# Substitutions in a minibinder against Crossiella AcrA

The starting design is a 65-residue minibinder made of two helices joined by a loop. Its target is the multidrug efflux pump subunit AcrA, a membrane-fusion protein from Crossiella. The binder's first helix lays a mostly hydrophobic face along the target's helices, while its second runs back past a target loop bearing aromatic side chains. All structures and binding effects described here are inferred by computation, not observed in experiments.

Target sequence, possibly a single domain of the protein: MNEPSASERYRAITGQVDEAVRRMQKVDAERAKELSEVVRQAKARHEKAERQLEETEADLKESWREVGNLFYDERWFQMKPLPKPMLPADGLSMEQRTARIKAAQTALEELLRKRGGLIRRRD

Starting binder: NKWLELLDAFLDFLQRAIAAAKQFEEGMERAGPGNRRARRRIERRFRRDVKRAFRDLSDAIRRLS

Predicted complex (target, then binder):
Amino acid sequence: MNEPSASERYRAITGQVDEAVRRMQKVDAERAKELSEVVRQAKARHEKAERQLEETEADLKESWREVGNLFYDERWFQMKPLPKPMLPADGLSMEQRTARIKAAQTALEELLRKRGGLIRRRD
Amino acid sequence: NKWLELLDAFLDFLQRAIAAAKQFEEGMERAGPGNRRARRRIERRFRRDVKRAFRDLSDAIRRLS
């Protein structure tokens, strides 16, 4: 086996450079793809949080109004308007609390219905 | 977080109102329909308990503003 010629050594070196450039281009493309996915996920999380906040605010306004209606005939009680929340919250934590509020509202409604019946029985 | 604090304050109010309503039911069942004095005291306690719970809710909301 003879040693490679100067021309053969030159081609081997340029081939190694070409491979290195190709590897670097692949890494750059993979990094750009990863960054694009991070951005897309962040946008999706933001949009989901906005929808969850809007839904939670609507549910709270409805529950607030309905609770005020449960006490509509009570002259000793007057429900003030719901204040506007200022900052978004974690959607999961808000969903759990909203579910508890809905359950409590339902339980209170039944108990106040029973109260009306008990008051009427005093006669 | 102010949202979570608001939701927690409203839930606390509802839970205290539920407790007041349960005490009202139990008291009215024990007193019976003919005991007007006991029934008036049970009604006054219910009103007081709900008003106190709402005052605490209102104060919590004011702190969030």

## A to K at position 17

Binder A17, in the middle of the first helix, rests against target L108. With lysine here, the predicted effect is strongly negative. The variant cannot be placed reliably on the target, so its contacts are unknown. A hydrophobic space that fits a methyl group probably cannot house a long, charged side chain.

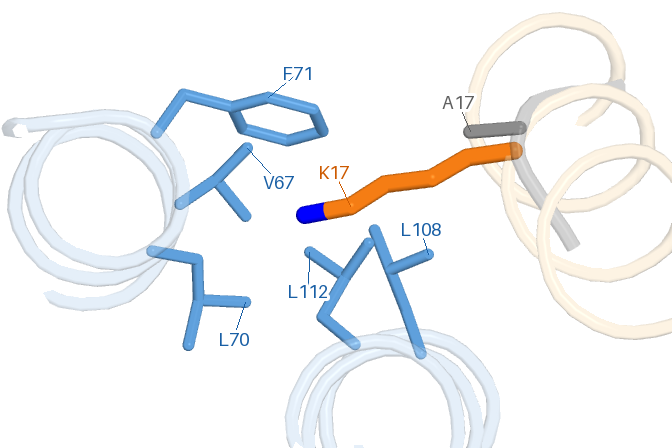
A to K at binder position 17, overlaid on the starting pose, with the old side chain gray, the new one orange and target V67, L70, F71, L108 and L112 blue. Each close-up shows one of several predicted models, with close polar atoms joined by dashes; the text counts only contacts that most of the models share.

## V to W at position 50

On the second helix, binder V50 sits among target F71, W76 and F77. Tryptophan has a large negative predicted effect, and no dependable binding arrangement emerges. Aromatic neighbors do not guarantee room for another ring, and valine may already fill the space between them.

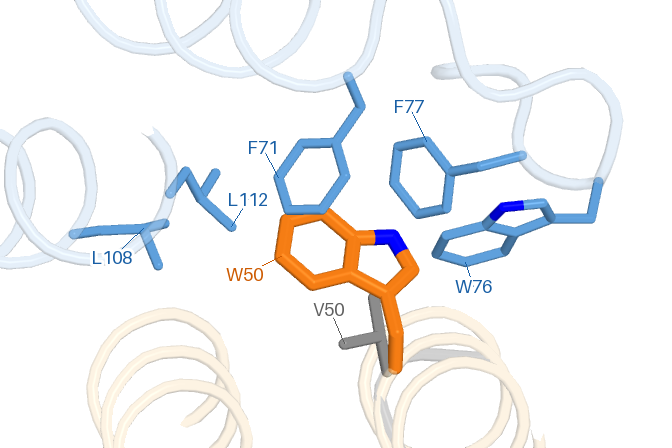
V to W at binder position 50, overlaid on the starting pose near target F71, W76 and F77.

## E to P at position 43 and V to K at position 50

Binder E43 forms a salt bridge, a pairing of opposite charges, with target R115 and lies near the like-charged target E74. Binder V50 meets the aromatic cluster just described. Together, the substitutions have a strongly negative predicted effect, leaving the complex uncertain. Either could be responsible: proline disrupts a helix's backbone hydrogen bonds, and lysine is costly to bury away from water.

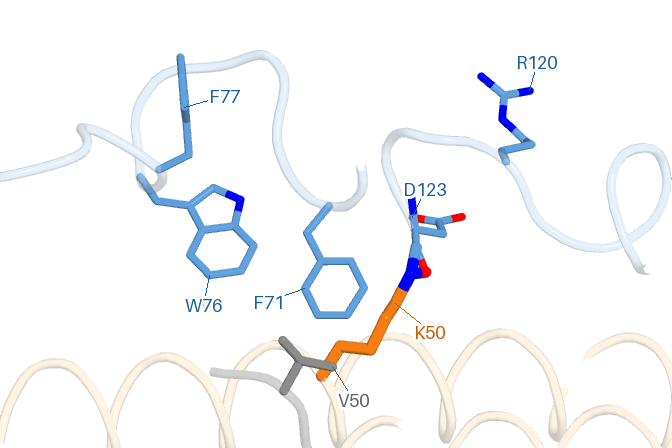
V to K at binder position 50, with target F71, W76, F77, R120 and D123.

## F to H at position 10

Binder F10, on the first helix, contacts target L60, S63, W64 and I101. The predicted effect of histidine is neutral, so the start remains the best design so far. The new ring keeps those neighbors and adds a hydrogen bond to target S63. That bond may roughly repay the cost of burying a more polar ring.

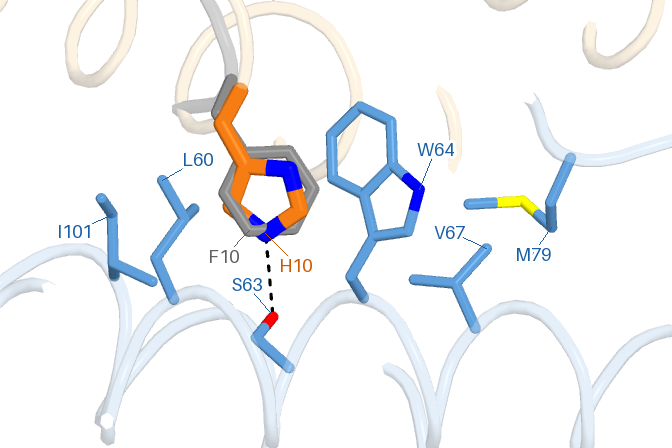
F to H at binder position 10, among target L60, S63, W64 and I101.

## L to F at position 14

One turn along, binder L14 fits against target V67, I101 and A104. For phenylalanine, the predicted effect is sharply negative, and the binder's placement becomes unreliable. Both side chains are hydrophobic, so the likely problem is the size and rigidity of the ring.

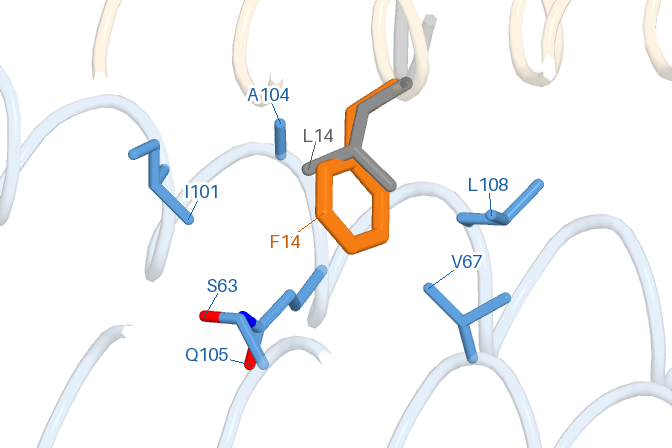
L to F at binder position 14, near target V67, I101, A104 and L108.

## L to E at position 14

This design gives binder L14's place beside target V67, I101 and A104 to glutamate. The predicted effect is again strongly negative, with no trustworthy structure to inspect. Glutamate is close to leucine in size, which points to the cost of burying a charge. The site appears to select for both shape and hydrophobicity.

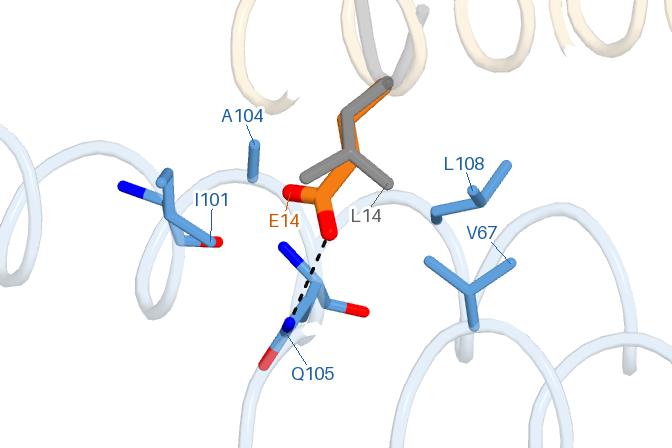
L to E at binder position 14, near target V67, I101, A104 and Q105.

## F to L at position 10 and E to D at position 29

Binder F10 occupies the patch around target L60 and W64, while binder E29, at the far end of that helix, pairs with target R121. The combined predicted effect is large and negative, and no clear binding mode is found. Leucine may fill the patch less well than a flat ring, or the shorter aspartate may miss its partner. This design cannot separate the two.

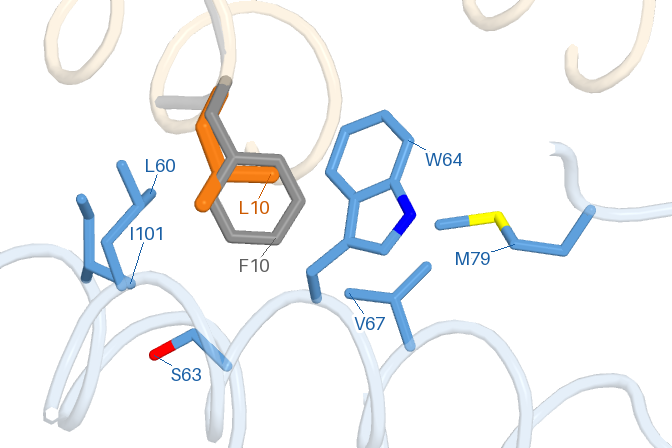
F to L at binder position 10, with target L60, S63, W64 and I101.

## D to A at position 12

Binder D12 lies on the first helix but has no consistent contact with the target. Alanine is neutral in its predicted effect and is not kept. It finds no steady partner either, as expected for a position outside the interface.

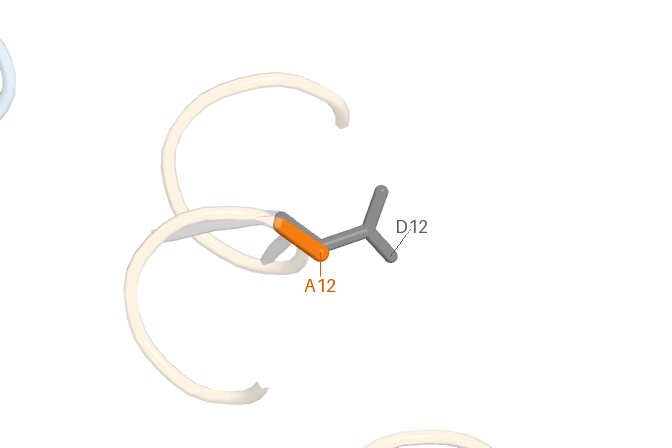
D to A at binder position 12, with no target residue close enough to be drawn.

## L to F at position 11 and R to H at position 39

Binder L11 touches target R100 and I101, and binder R39, on the second helix, hydrogen-bonds to the backbone of target L118 and I119. The prediction is essentially unchanged, and neither substitution is retained. The phenylalanine also reaches target A104, while the histidine trades the backbone bonds for contact with target R122. Gains and losses may cancel, or both changes may matter little.

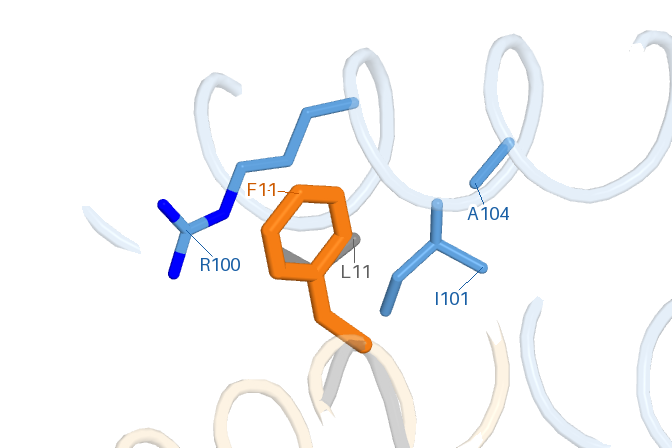
L to F at binder position 11, beside target R100, I101 and A104.

## P to T at position 33

Binder P33, in the connecting loop, leans on target R122. Threonine has a neutral predicted effect. It touches target R121 instead, and the salt bridge from binder E29 to that arginine disappears, as does the bond from binder R39 to target I119. This end of the interface seems able to rearrange at little cost.

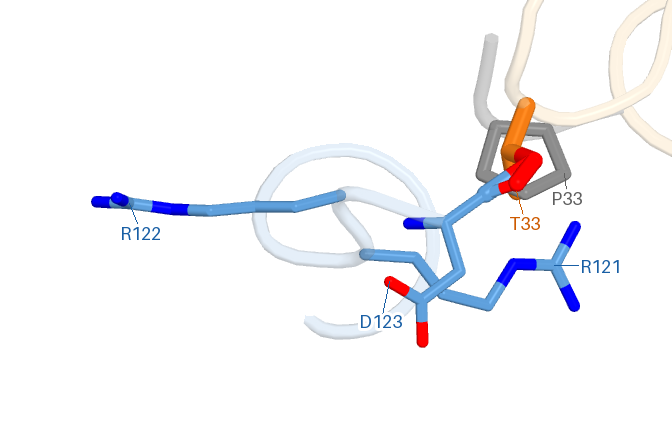
P to T at binder position 33, near target R121, R122 and D123.

## E to N at position 25

Late in the first helix, binder E25 makes a salt bridge with target K114 and touches target L118. The predicted effect of asparagine is positive, making this the best design so far and the basis for what follows.

Binder N25 hydrogen-bonds to the backbone of target L111 and nestles against target K114, R115 and L118. Unlike a charged glutamate, an amide can donate a hydrogen bond to a backbone carbonyl, which plausibly explains the gain. Target K114 still has a partner, because binder E29 now pairs with it instead of target R121.

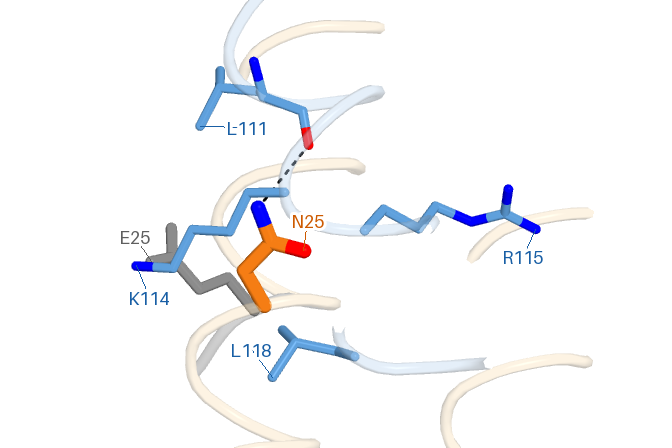
E to N at binder position 25, with target L111, K114, R115 and L118.

## R to K at position 47

Binder R47, on the second helix, lies against target W76. With lysine the predicted effect is neutral, and arginine stays. The contact persists, suggesting that either long, positive side chain can cover the ring.

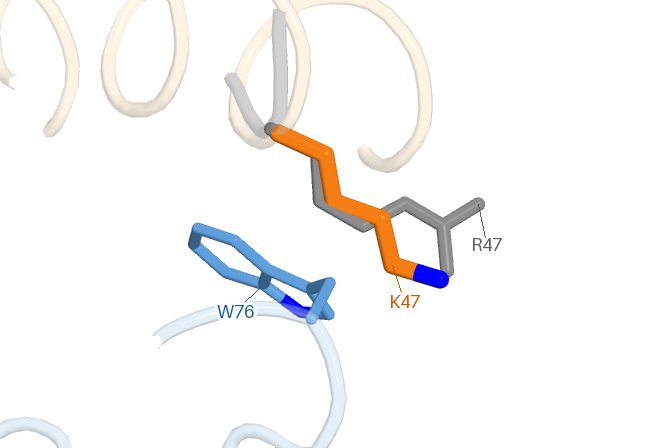
R to K at binder position 47, beside target W76.

## L to E at position 4 and E to W at position 29

Binder L4, early in the first helix, contacts target A89, S93, M94 and R97. Binder E29 pairs with target K114 and touches target L118. The substitutions make no appreciable predicted difference and are not carried forward. Binder E4 gives up some packing but forms a salt bridge with target R97, whereas binder W29 loses a salt bridge and lies against target L118 and R121. These opposite trades may balance.

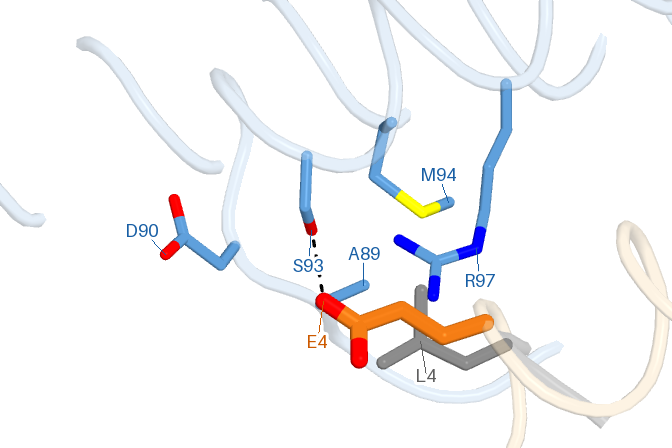
L to E at binder position 4, near target A89, S93, M94 and R97.

## P to D at position 33

In the best design so far, binder P33 touches target R122 and D123. The predicted effect of aspartate is neutral. It only grazes target R121, without forming a salt bridge. As with threonine, the loop side chain seems to contribute little.

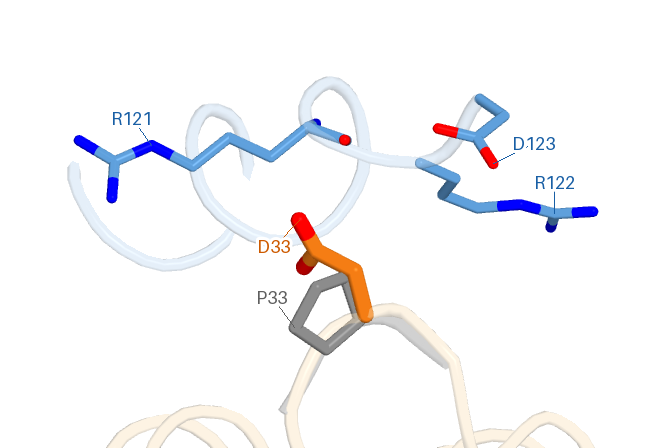
P to D at binder position 33, near target R121, R122 and D123.

## R to D at position 62

Near the end of the second helix, binder R62 sits close to another positive residue, target K80. Reversing the binder's charge has a positive predicted effect, and D62 joins N25 in the best design so far. The aspartate forms a salt bridge with target K80. Some packing shifts elsewhere, but the simplest reading is that a repulsion becomes an attraction.

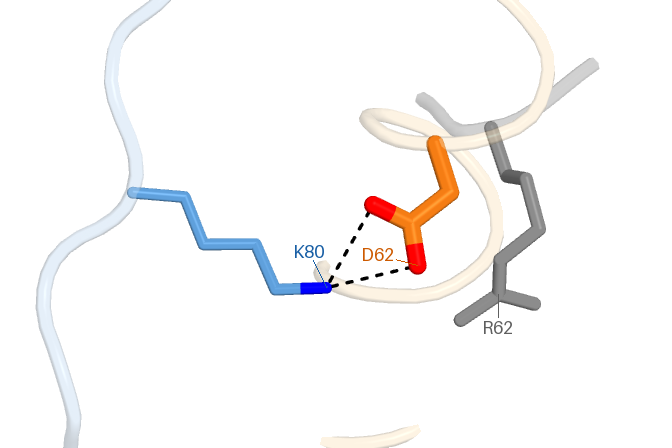
R to D at binder position 62, beside target K80.

## N to D at position 1

Binder N1, just ahead of the first helix, hydrogen-bonds to the backbone of target L87 and touches target A89. Aspartate leaves the prediction about the same and is not kept. It contacts target P88 and bonds to the backbone of target A89, apparently exchanging one attachment to the loop for a comparable one.

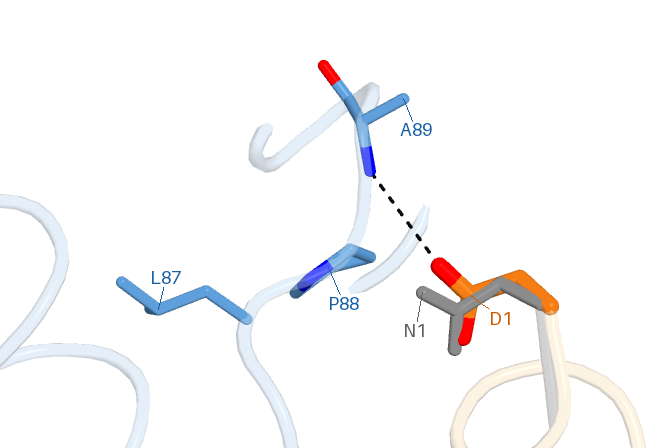
N to D at binder position 1, with target L87, P88 and A89.

## W to F at position 3 and F to L at position 54

Binder W3 spreads across target L53, T56, E57, L60, P85 and M94, while binder F54, on the second helix, meets target W76 and F77. The predicted effect is positive, and both substitutions enter the best design so far.

Binder F3 contacts target L53, T56, L60, M86 and M94, and binder L54 contacts target F77 and M79. Binder F46 and R47 also regain target W76, and binder V50 regains target F77. Smaller hydrophobic side chains may let the helices settle more snugly, though neither substitution can be credited alone.

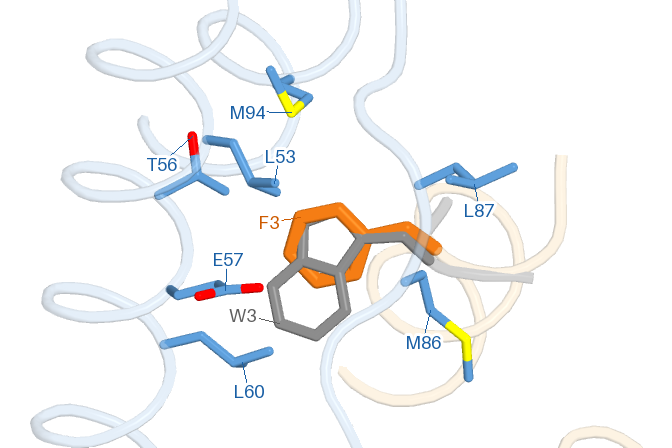
W to F at binder position 3, among target L53, T56, L60, M86 and M94.

## D to Y at position 8

Binder D8, on the first helix, rests against target R97 and forms a salt bridge with it. Tyrosine has a strongly negative predicted effect, so aspartate stays. The tyrosine makes only a hydrogen bond to that arginine. Elsewhere, binder F3 loses target L53, binder L4 loses target S93, and binder N25 loses a bond to the backbone of target R115. Replacing the charge with a bulky ring probably disturbs how the whole helix sits.

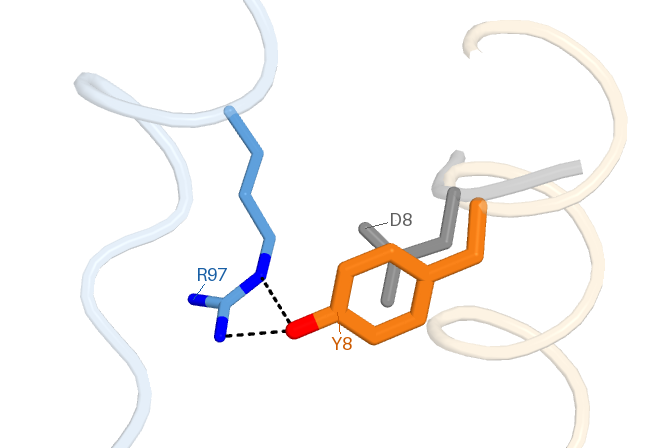
D to Y at binder position 8, beside target R97.

## The best design and what this target wants

The best design overall carries W to F at position 3, E to N at position 25, F to L at position 54 and R to D at position 62. Relative to the start, the predicted effect is strongly positive, and the interface is modelled with confidence.

Its sequence: NKFLELLDAFLDFLQRAIAAAKQFNEGMERAGPGNRRARRRIERRFRRDVKRALRDLSDAIDRLS

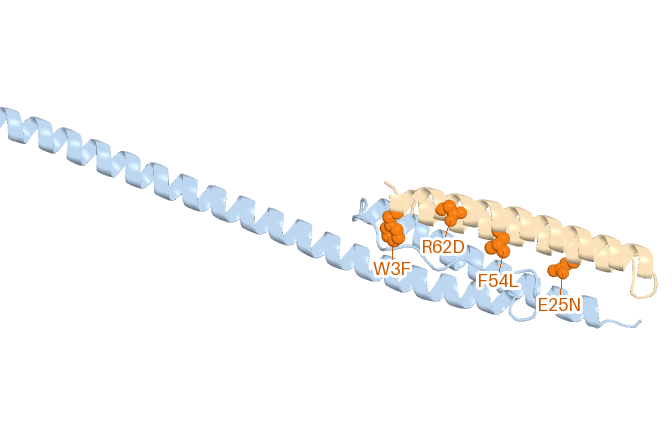
The whole final complex, with the target pale blue, the binder pale orange and the side chains that differ from the start as orange spheres.

The predictions favor a closely fitted hydrophobic core, built from binder positions 3, 7, 10, 14, 17 and 18 on the first helix and 46, 50, 54, 57 and 61 on the second. They prefer alanine at 17, leucine at 14 and valine at 50. Position 10 accepts phenylalanine or histidine and may need a flat ring. Phenylalanine at 3 and leucine at 54 are favored as a pair over their larger predecessors.

Around that core, the predictions favor acidic residues at binder positions 8 and 62, facing target R97 and K80, and asparagine at binder position 25 to bond with the target's backbone. Binder positions 1, 12, 33 and 47 tolerate the substitutions tried. The changes predicted to be worth avoiding are charges in the core, extra bulk at 14 or 50, a positive residue beside target K80, and a bulky neutral replacement for the acid that pairs with target R97.